# Mutating a minibinder against a Pyrococcus furiosus glycosyltransferase-like protein

The target is a glycosyltransferase subfamily 4-like N-terminal domain-containing protein from Pyrococcus furiosus, and the sequence used may represent just one domain.

Target sequence: MRRYIIMHSHCDDVCIGILTNYGLNSDGGGVKVYTKNLVDALKELGVDYAILMREGDPTEKEIKLPENKILYVAKAIKQLDGLQPELILSQGGWFTAIPAMIYKNRNPDVRIIYLYHTHYDSPNTTQEKIKRTVEKLLMTFVLSQFDKVLFVSNALKKNVEEEKALRSLSNWGILYGAPSVKHPSSEEILSG

Its site is a mostly helical surface, where hydrophobic residues such as Ile70, Trp94, Ile98 and Leu138 lie alongside the basic Lys69, Lys78 and Arg106. The binder is a helical, 64-residue minibinder.

Starting sequence: MDFDKIFGEELGLSDEELFIFALMAAFDGGENMEEFLDYLEKRSKSKRYRIKYKIVKFFYKIKK

Backbone model:
């Protein structure tokens, strides 16, 4: 059963805030392509959105934030306060997750979701393995504050579940397939 | 970089929010990190958090 995100809410201008690295007009990779497909689906469903992006040339409904990640976080908090979204989708790194977490602390009714994409590098040394493990522990703590952490494939979820730190999260879900139309799980997230 | 202007009372971040942010930023590294950690230590009104920032700064410096 498919349900649309928009219900009888006060979401007049922006229902969904998307915090990401690569804008739609950028040299980004798979995460950008996924974002483009998501936006196409939101447009088809008539859902208002805004994108807070770090890299690329902003198009309509995109707001370019500083490339410096410290400044990105600060400006994203201000932008979210102005946008007042009902749902925040974060992807592309810790700097997109932190502003959503902070915004939820102040706006408890907002739903915040982290879209977990595949990692591109493998650690080559023991030092790199330890560093990656610590990064995952820190990120796990941040993601525990999210209403949902969604994986773009079952294979990605399985690989991440083998990491002890992320297995402790109870808020996991799967977003199957290439998203030209959102999976039903988005309504589960909104209904909370 | 003028962190006081950026992170002043206007943003209203709690000590806990700032510390989590600082941890993630310090582990990532990058431009202005030592300056940022210095700012957070000086800004903090909590002795507990000032100590926490000193610890983060120490590990950040020896990790390079």
């Amino acid at each position: 059963m498919r349900r649309y995100i928009i219900m009888h809410s006060h979401c007049d201008d922006v229902c969904i805030g998307i915090l990401t690295n690569y804008g739609l007009n950028s040299d980004g990779g798979g995460v950008k392509v996924y974002t483009k497909n998501l936006v196409d689906a939101l447009k088809e469903l008539g859902v208002d959105y805004a994108i807070l992006m770090r890299e690329g040339d902003p198009t309509e409904k995109e707001i370019k934030l500083p490339e410096n990640k410290i400044l990105y976080v600060a400006k994203a908090i201000k932008q979210l306060d102005g946008l007042q979204p009902e749902l925040i989708l974060s992807q592309g790194g810790w700097f997109t997750a932190i502003p959503a977490m902070i915004y939820k602390n102040r706006n408890p009714d907002v739903r915040i979701i982290y879209l977990y994409h595949t990692h591109y590098d493998s650690p080559n040394t023991t030092q790199e393995k330890i560093k990656r493990t610590v990064e995952k522990l820190l990120m796990t703590f941040v993601l525990s504050q999210f209403d949902k952490v969604l994986f773009v494939s079952n294979a990605l979820k399985k690989n991440v579940e083998e990491e002890k730190a992320l297995r402790s999260l109870s808020n996991w879900g799967i977003l199957y397939g290439a998203p030209s139309v959102k999976h039903p799980s988005s309504e589960e997230i909104l209904s909370g | 970089m003028d962190f006081d202007k950026i992170f002043g009372e206007e943003l209203g971040l709690s000590d806990e929010e700032l510390f989590i942010f600082a941890l993630m930023a310090a582990f990532d590294g990058g431009e202005n990190m030592e300056e940022f950690l210095d700012y957070l230590e000086k800004r903090s009104k909590s002795k507990r958090y000032r100590i926490k920032y000193k610890i983060v700064k120490f590990f950040y410096k020896i990790k390079k």

Every structure and outcome here is computed, and nothing has been measured. Each design is made from and compared with the best one so far, called the reference. Mutations are always in the binder.

## Met33Ile

Met33Ile is superior to the starting design by the score and becomes the reference. In the binder's third helix, Met33 packs against target Ile70, which the shorter, branched isoleucine only grazes. Binder Phe27 also loses its contact with target Lys131, so the contacts do not explain the gain.

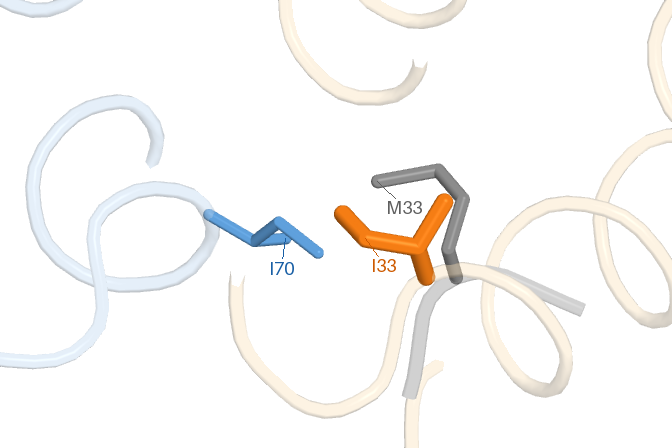
Met33Ile beside target Ile70, with the old side chain gray, the new one orange and target residues blue. In every panel, a dashed line is a polar contact in that particular model; a bond that most other predictions lack is treated as absent in the text.

## Glu17Ala and Lys63Leu

Glu17Ala with Lys63Leu is predicted to be deleterious and is dropped. Glu17, in the second helix, rests on target Ile102, hydrogen-bonds to Asn105 and forms a salt bridge with Arg106. Alanine merely brushes Met101 and Ile102. Binder Gly12 also loses its backbone hydrogen bond to Arg106, and binder Leu11 leaves target Ala74. Position 63 is marginal with either residue, so the missing carboxylate is the likelier cause.

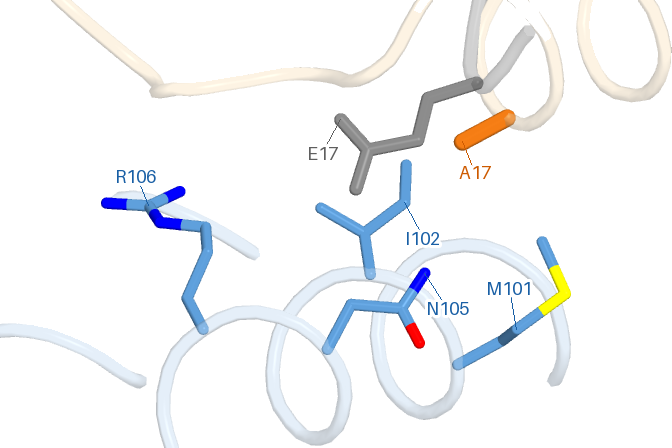
Glu17Ala with target Met101, Ile102, Asn105 and Arg106.

## Ile20Lys and Gly30Ala

Ile20Lys with Gly30Ala is superior by the score, and both are carried forward. Position 20, in the second helix, exchanges packing on target Phe141 for packing on Met101, plausibly through the aliphatic stem of the lysine. In the following loop, Ala30 reaches target Ile70, whereas glycine has no stable contact. Either mutation could account for the gain.

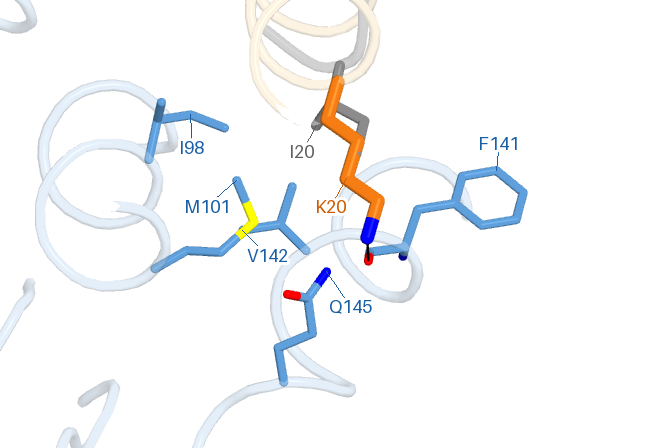
Ile20Lys among target Ile98, Met101, Phe141, Val142 and Gln145.

## Glu17Val

Glu17Val alone is predicted to be strongly deleterious and is discarded. The binder can no longer be placed with confidence. Valine is hydrophobic enough for target Ile102 but cannot reproduce the glutamate's bonds to Asn105 and Arg106, which suggests that these help fix the binding mode.

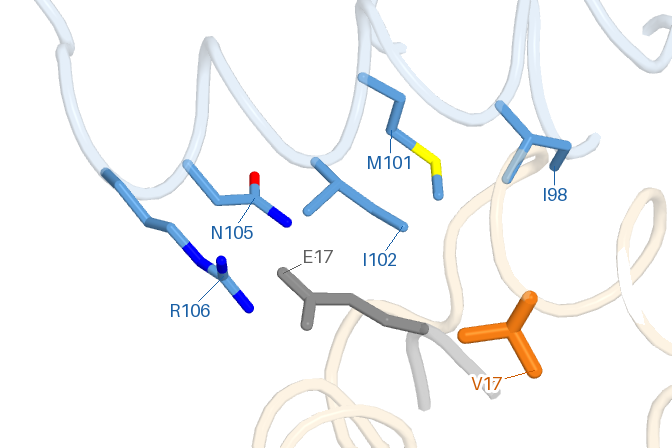
Glu17Val overlaid on the reference pose, near target Met101, Ile102, Asn105 and Arg106.

## Lys20Ile and Gly29Glu

Lys20Ile with Gly29Glu is predicted to be about neutral, so the reference stands. The restored isoleucine trades target Met101 for Phe141 again. Loop position 29 makes no lasting contact before or after, although binder Glu31 gains a backbone hydrogen bond to target Asn68. Position 20 seems to accept either residue, unless Glu29 masks a difference.

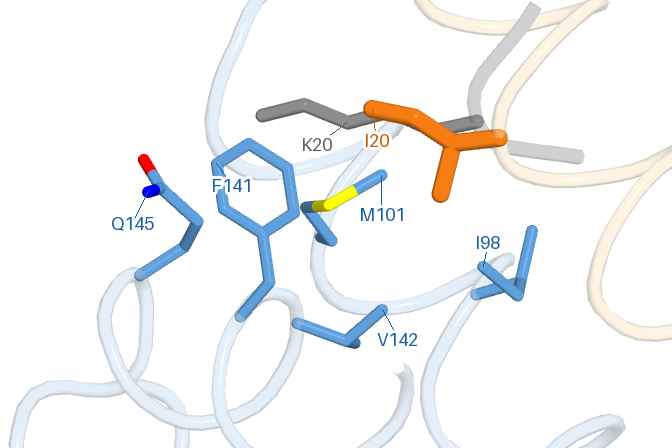
Lys20Ile with target Met101, Phe141 and their neighbours.

## Met24Phe

Met24Phe is inferior by the score and is not kept. Met24, in the second helix, sits among target Trp94, Leu138, Met139 and Val142. Phenylalanine retains all of these and adds Ile98, while binder Ala25 gains target Ile70 and binder Glu31 bonds through its backbone to target Asn68. The added contacts leave the decline unexplained, though a flexible methionine may fit this hollow better than a rigid ring.

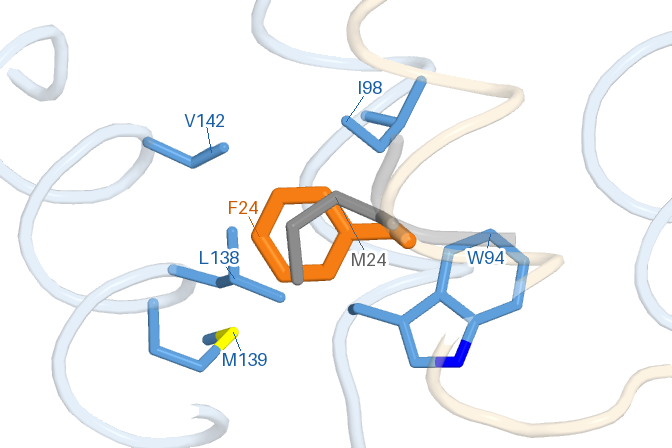
Met24Phe among target Trp94, Ile98, Leu138, Met139 and Val142.

## Glu17Arg

By the score, Glu17Arg is far inferior to the reference. No reliable pose is found. Arginine is long and can form hydrogen bonds, but it puts a positive charge where the glutamate pairs with target Arg106, probably turning attraction into repulsion.

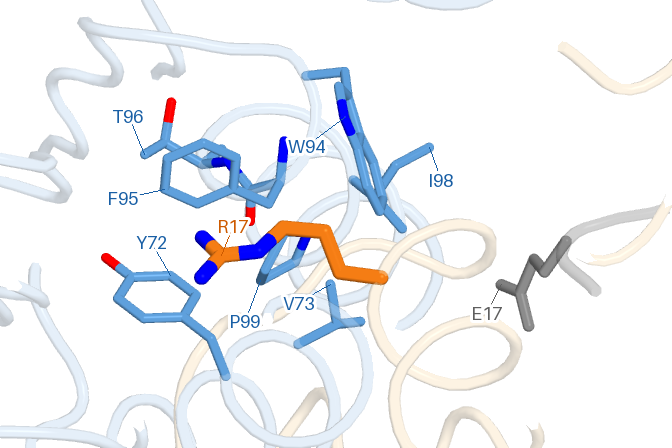
Glu17Arg superimposed on the reference pose, with target residues including Trp94, Ile98 and Pro99.

## Glu17Lys and Phe21Tyr

The combination of Glu17Lys and Phe21Tyr is predicted to be highly deleterious, and its placement is uncertain. Lysine repeats the charge reversal beside target Arg106, which may be sufficient explanation. Phe21, a helical turn away, nestles among target Ile70, Val73, Trp94 and Ile98. A hydroxyl could be awkward in that nonpolar setting, but its effect cannot be separated here.

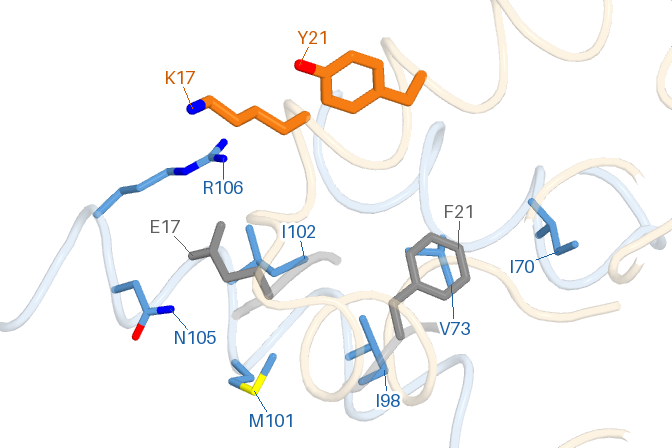
Phe21Tyr and Glu17Lys laid onto the reference pose, with target Ile70, Val73, Ile98, Asn105 and Arg106.

## Gly12Asn and Lys61Arg

Gly12Asn with Lys61Arg is predicted to be beneficial, and this design becomes the reference. In the loop after the first helix, Asn12 keeps the glycine's backbone hydrogen bond to target Arg106, while binder Leu11 loses its own. Position 61, in the fourth helix, has no persistent target contact with either side chain. The contacts offer no reason for the improvement, and neither mutation can be credited alone.

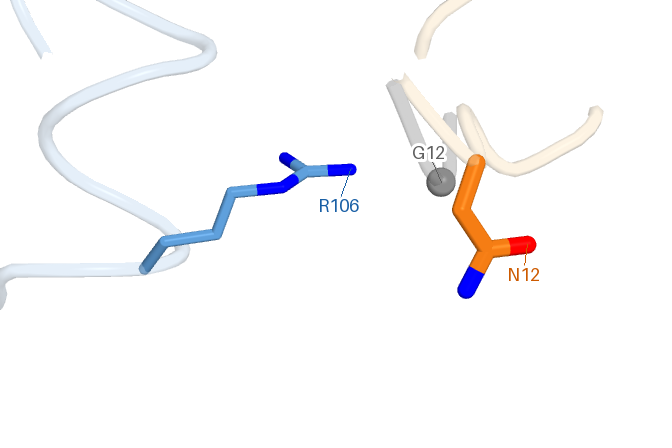
Gly12Asn beside target Arg106.

## Asp28Val and Glu31Tyr

Asp28Val with Glu31Tyr is markedly inferior by the score and yields no trustworthy pose. Asp28, in the second helix, forms a salt bridge with target Lys69 and both packs against and hydrogen-bonds to Trp94. Valine can make neither polar interaction. Since loop residue Glu31 only skims target Asn68 and Ile70, losing the aspartate is the likelier problem, although a bulky tyrosine could also interfere.

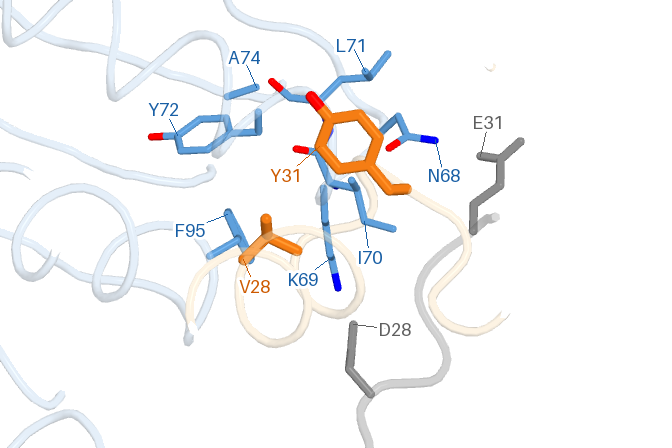
Asp28Val and Glu31Tyr overlaid on the reference pose, near target Asn68, Lys69 and Ile70.

## Leu11Trp and Phe21Arg

Leu11Trp with Phe21Arg is predicted to be severely deleterious, leaving the binding mode unresolved. Loop residue Leu11 fits against target Ala74, Ile77 and Lys78, where tryptophan may be too large. Arginine would bring a charge into the hydrophobic patch occupied by Phe21. Either could disrupt the interface.

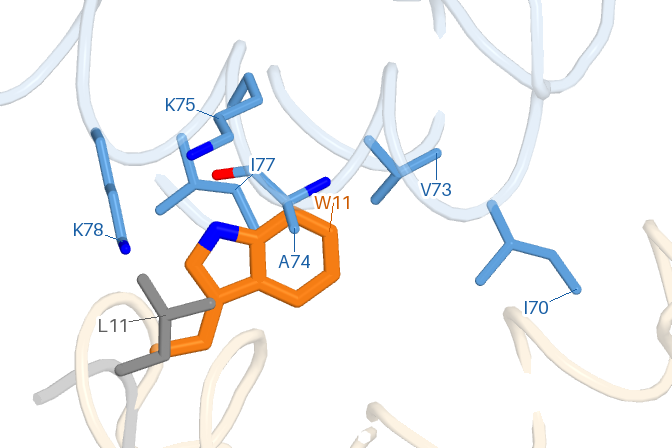
Leu11Trp laid onto the reference pose, near target Ala74, Ile77 and Lys78.

## Leu13Met and Phe27Met

The design with Leu13Met and Phe27Met is far inferior by the score and does not dock convincingly. In the reference, loop residue Leu13 touches target Ile77 and Ile102, and Phe27, in the second helix, lies across target Lys131, Val134, Glu135 and Leu138. Both replacements remain hydrophobic, so shape may matter at one or both positions: methionine lacks leucine's branch and phenylalanine's broad face.

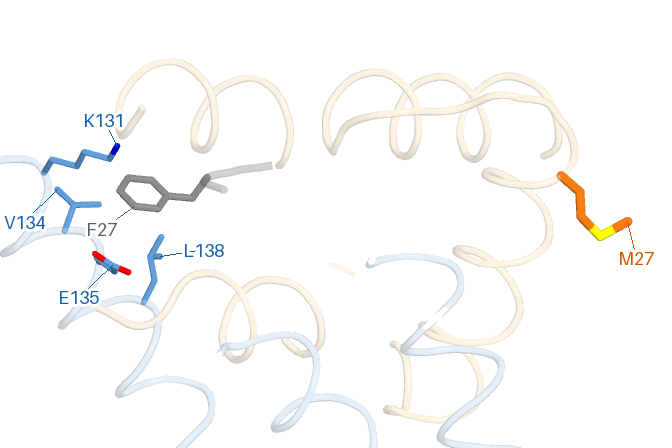
Phe27Met superimposed on the reference pose, with target Lys131, Val134, Glu135 and Leu138.

## Phe21Gln and Ala25Ser

Together, Phe21Gln and Ala25Ser are predicted to be strongly deleterious. The model cannot settle on a pose. Phe21 and Ala25 contact target Trp94 from successive turns of the second helix, and making both polar probably spoils the nonpolar face presented to that ring.

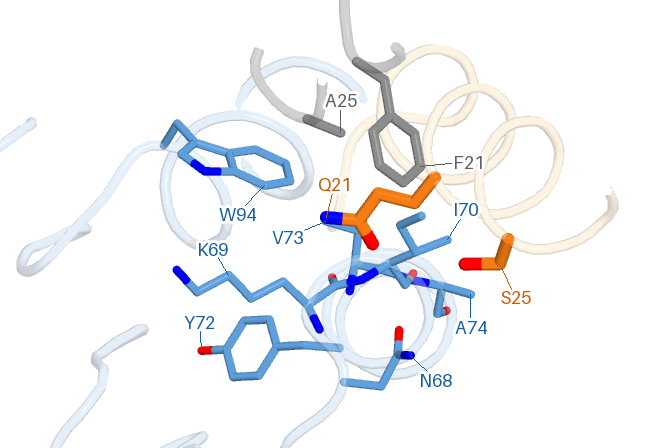
Phe21Gln and Ala25Ser overlaid on the reference pose, near target Ile70, Val73 and Trp94.

## Ser14Leu and Phe21Ile

Ser14Leu with Phe21Ile is much inferior by the score, again without a dependable pose. Loop residue Ser14 has only a glancing contact with target Arg106, though it could help cap the second helix. Isoleucine keeps position 21 hydrophobic but may be too small to span target Ile70, Val73, Trp94 and Ile98.

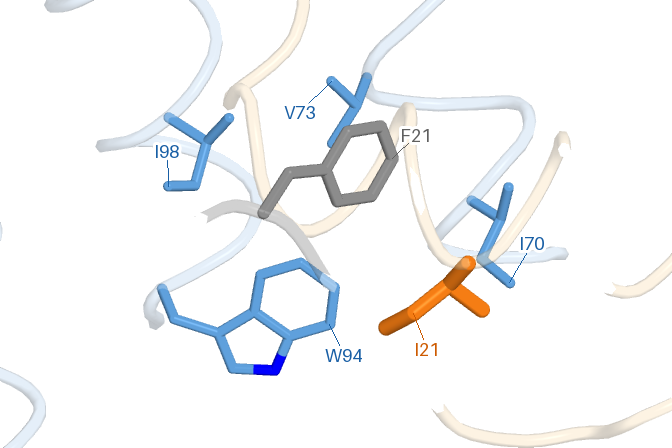
Phe21Ile laid onto the reference pose, among target Ile70, Val73, Trp94 and Ile98.

## Phe21Leu and Phe36Tyr

Phe21Leu with Phe36Tyr is predicted to be highly deleterious, and the complex is poorly defined. Leucine suits a helix but lacks the ring's reach. Phe36, in the third helix, packs against target Ile70, where an added hydroxyl may also be unwelcome. The repeated losses suggest that position 21 needs phenylalanine, although each replacement comes with a second mutation.

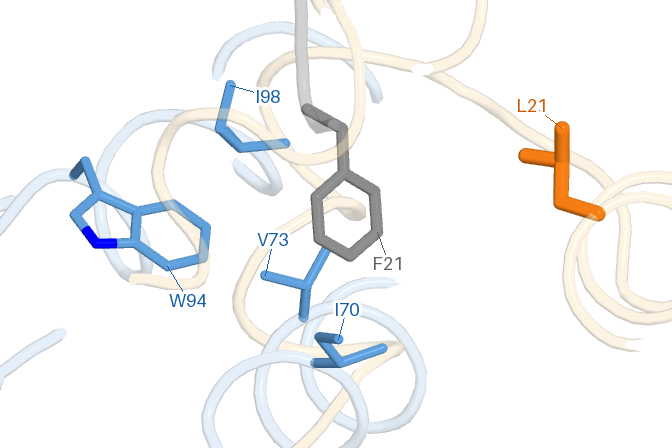
Phe21Leu superimposed on the reference pose, with target Ile70, Val73, Trp94 and Ile98.

## Phe7Met and Leu13Asp

Phe7Met with Leu13Asp is far inferior by the score and is discarded. In the first helix, Met7 preserves the phenylalanine's contacts with target Ile70 and Ala74. Asp13 gives up packing on target Ile77 and Ile102 for a salt bridge with Arg106. The pose shifts, and binder Leu11 loses target Ala74, Ile77 and Lys78. The new ion pair apparently cannot compensate for the lost hydrophobic packing.

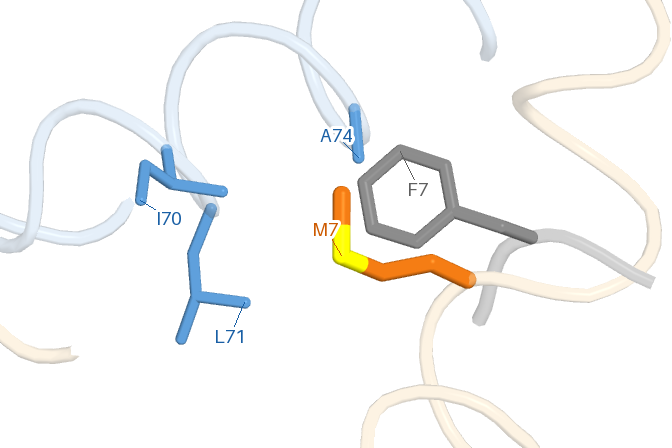
Phe7Met beside target Ile70, Leu71 and Ala74.

## What this target wants from a binder

The best design carries Gly12Asn, Ile20Lys, Gly30Ala, Met33Ile and Lys61Arg. It is far superior to the start by the score, and its interface is predicted with confidence.

Final sequence: MDFDKIFGEELNLSDEELFKFALMAAFDGAENIEEFLDYLEKRSKSKRYRIKYKIVKFFYRIKK

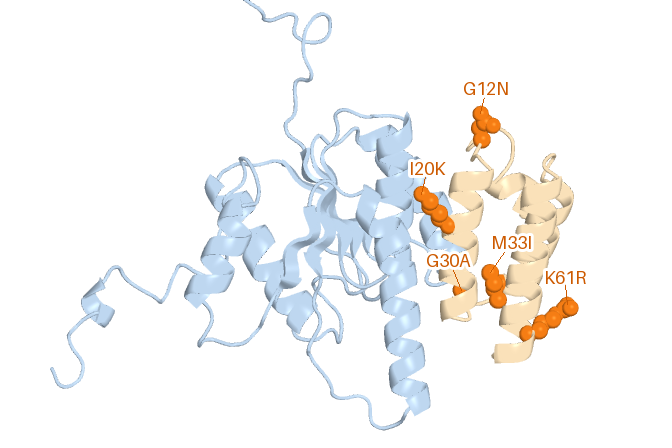
The final complex, with the target pale blue, the binder pale orange and side chains that differ from the start as orange spheres.

The predictions favor a hydrophobic face on the binder's second helix: Phe21 against target Ile70, Val73, Trp94 and Ile98, a flexible Met24 between Trp94, Leu138 and Met139, a small Ala25 on Trp94, and Phe27 over Val134 and Leu138. Binder Leu11 and Leu13 extend this packing toward target Ile77, while Phe7 and Phe36 cover target Ile70.

Around that core, the predictions favor acids facing the target's basic residues. The clearest case is binder Glu17, which engages Asn105 and Arg106. Asp28 opposite Lys69 has less direct support, and Glu10 opposite Lys78 is present but untested. Binder position 12 bonds to Arg106 through its backbone as either glycine or asparagine, and position 20 appears to accept lysine or isoleucine.

The predictions argue against removing or reversing the charge at position 17 and against phenylalanine at 24. On the weaker evidence of paired mutations, they also discourage replacing Phe21, Phe27 or Asp28, or altering the leucines at 11 and 13. An added contact or salt bridge is not in itself enough to improve predicted binding.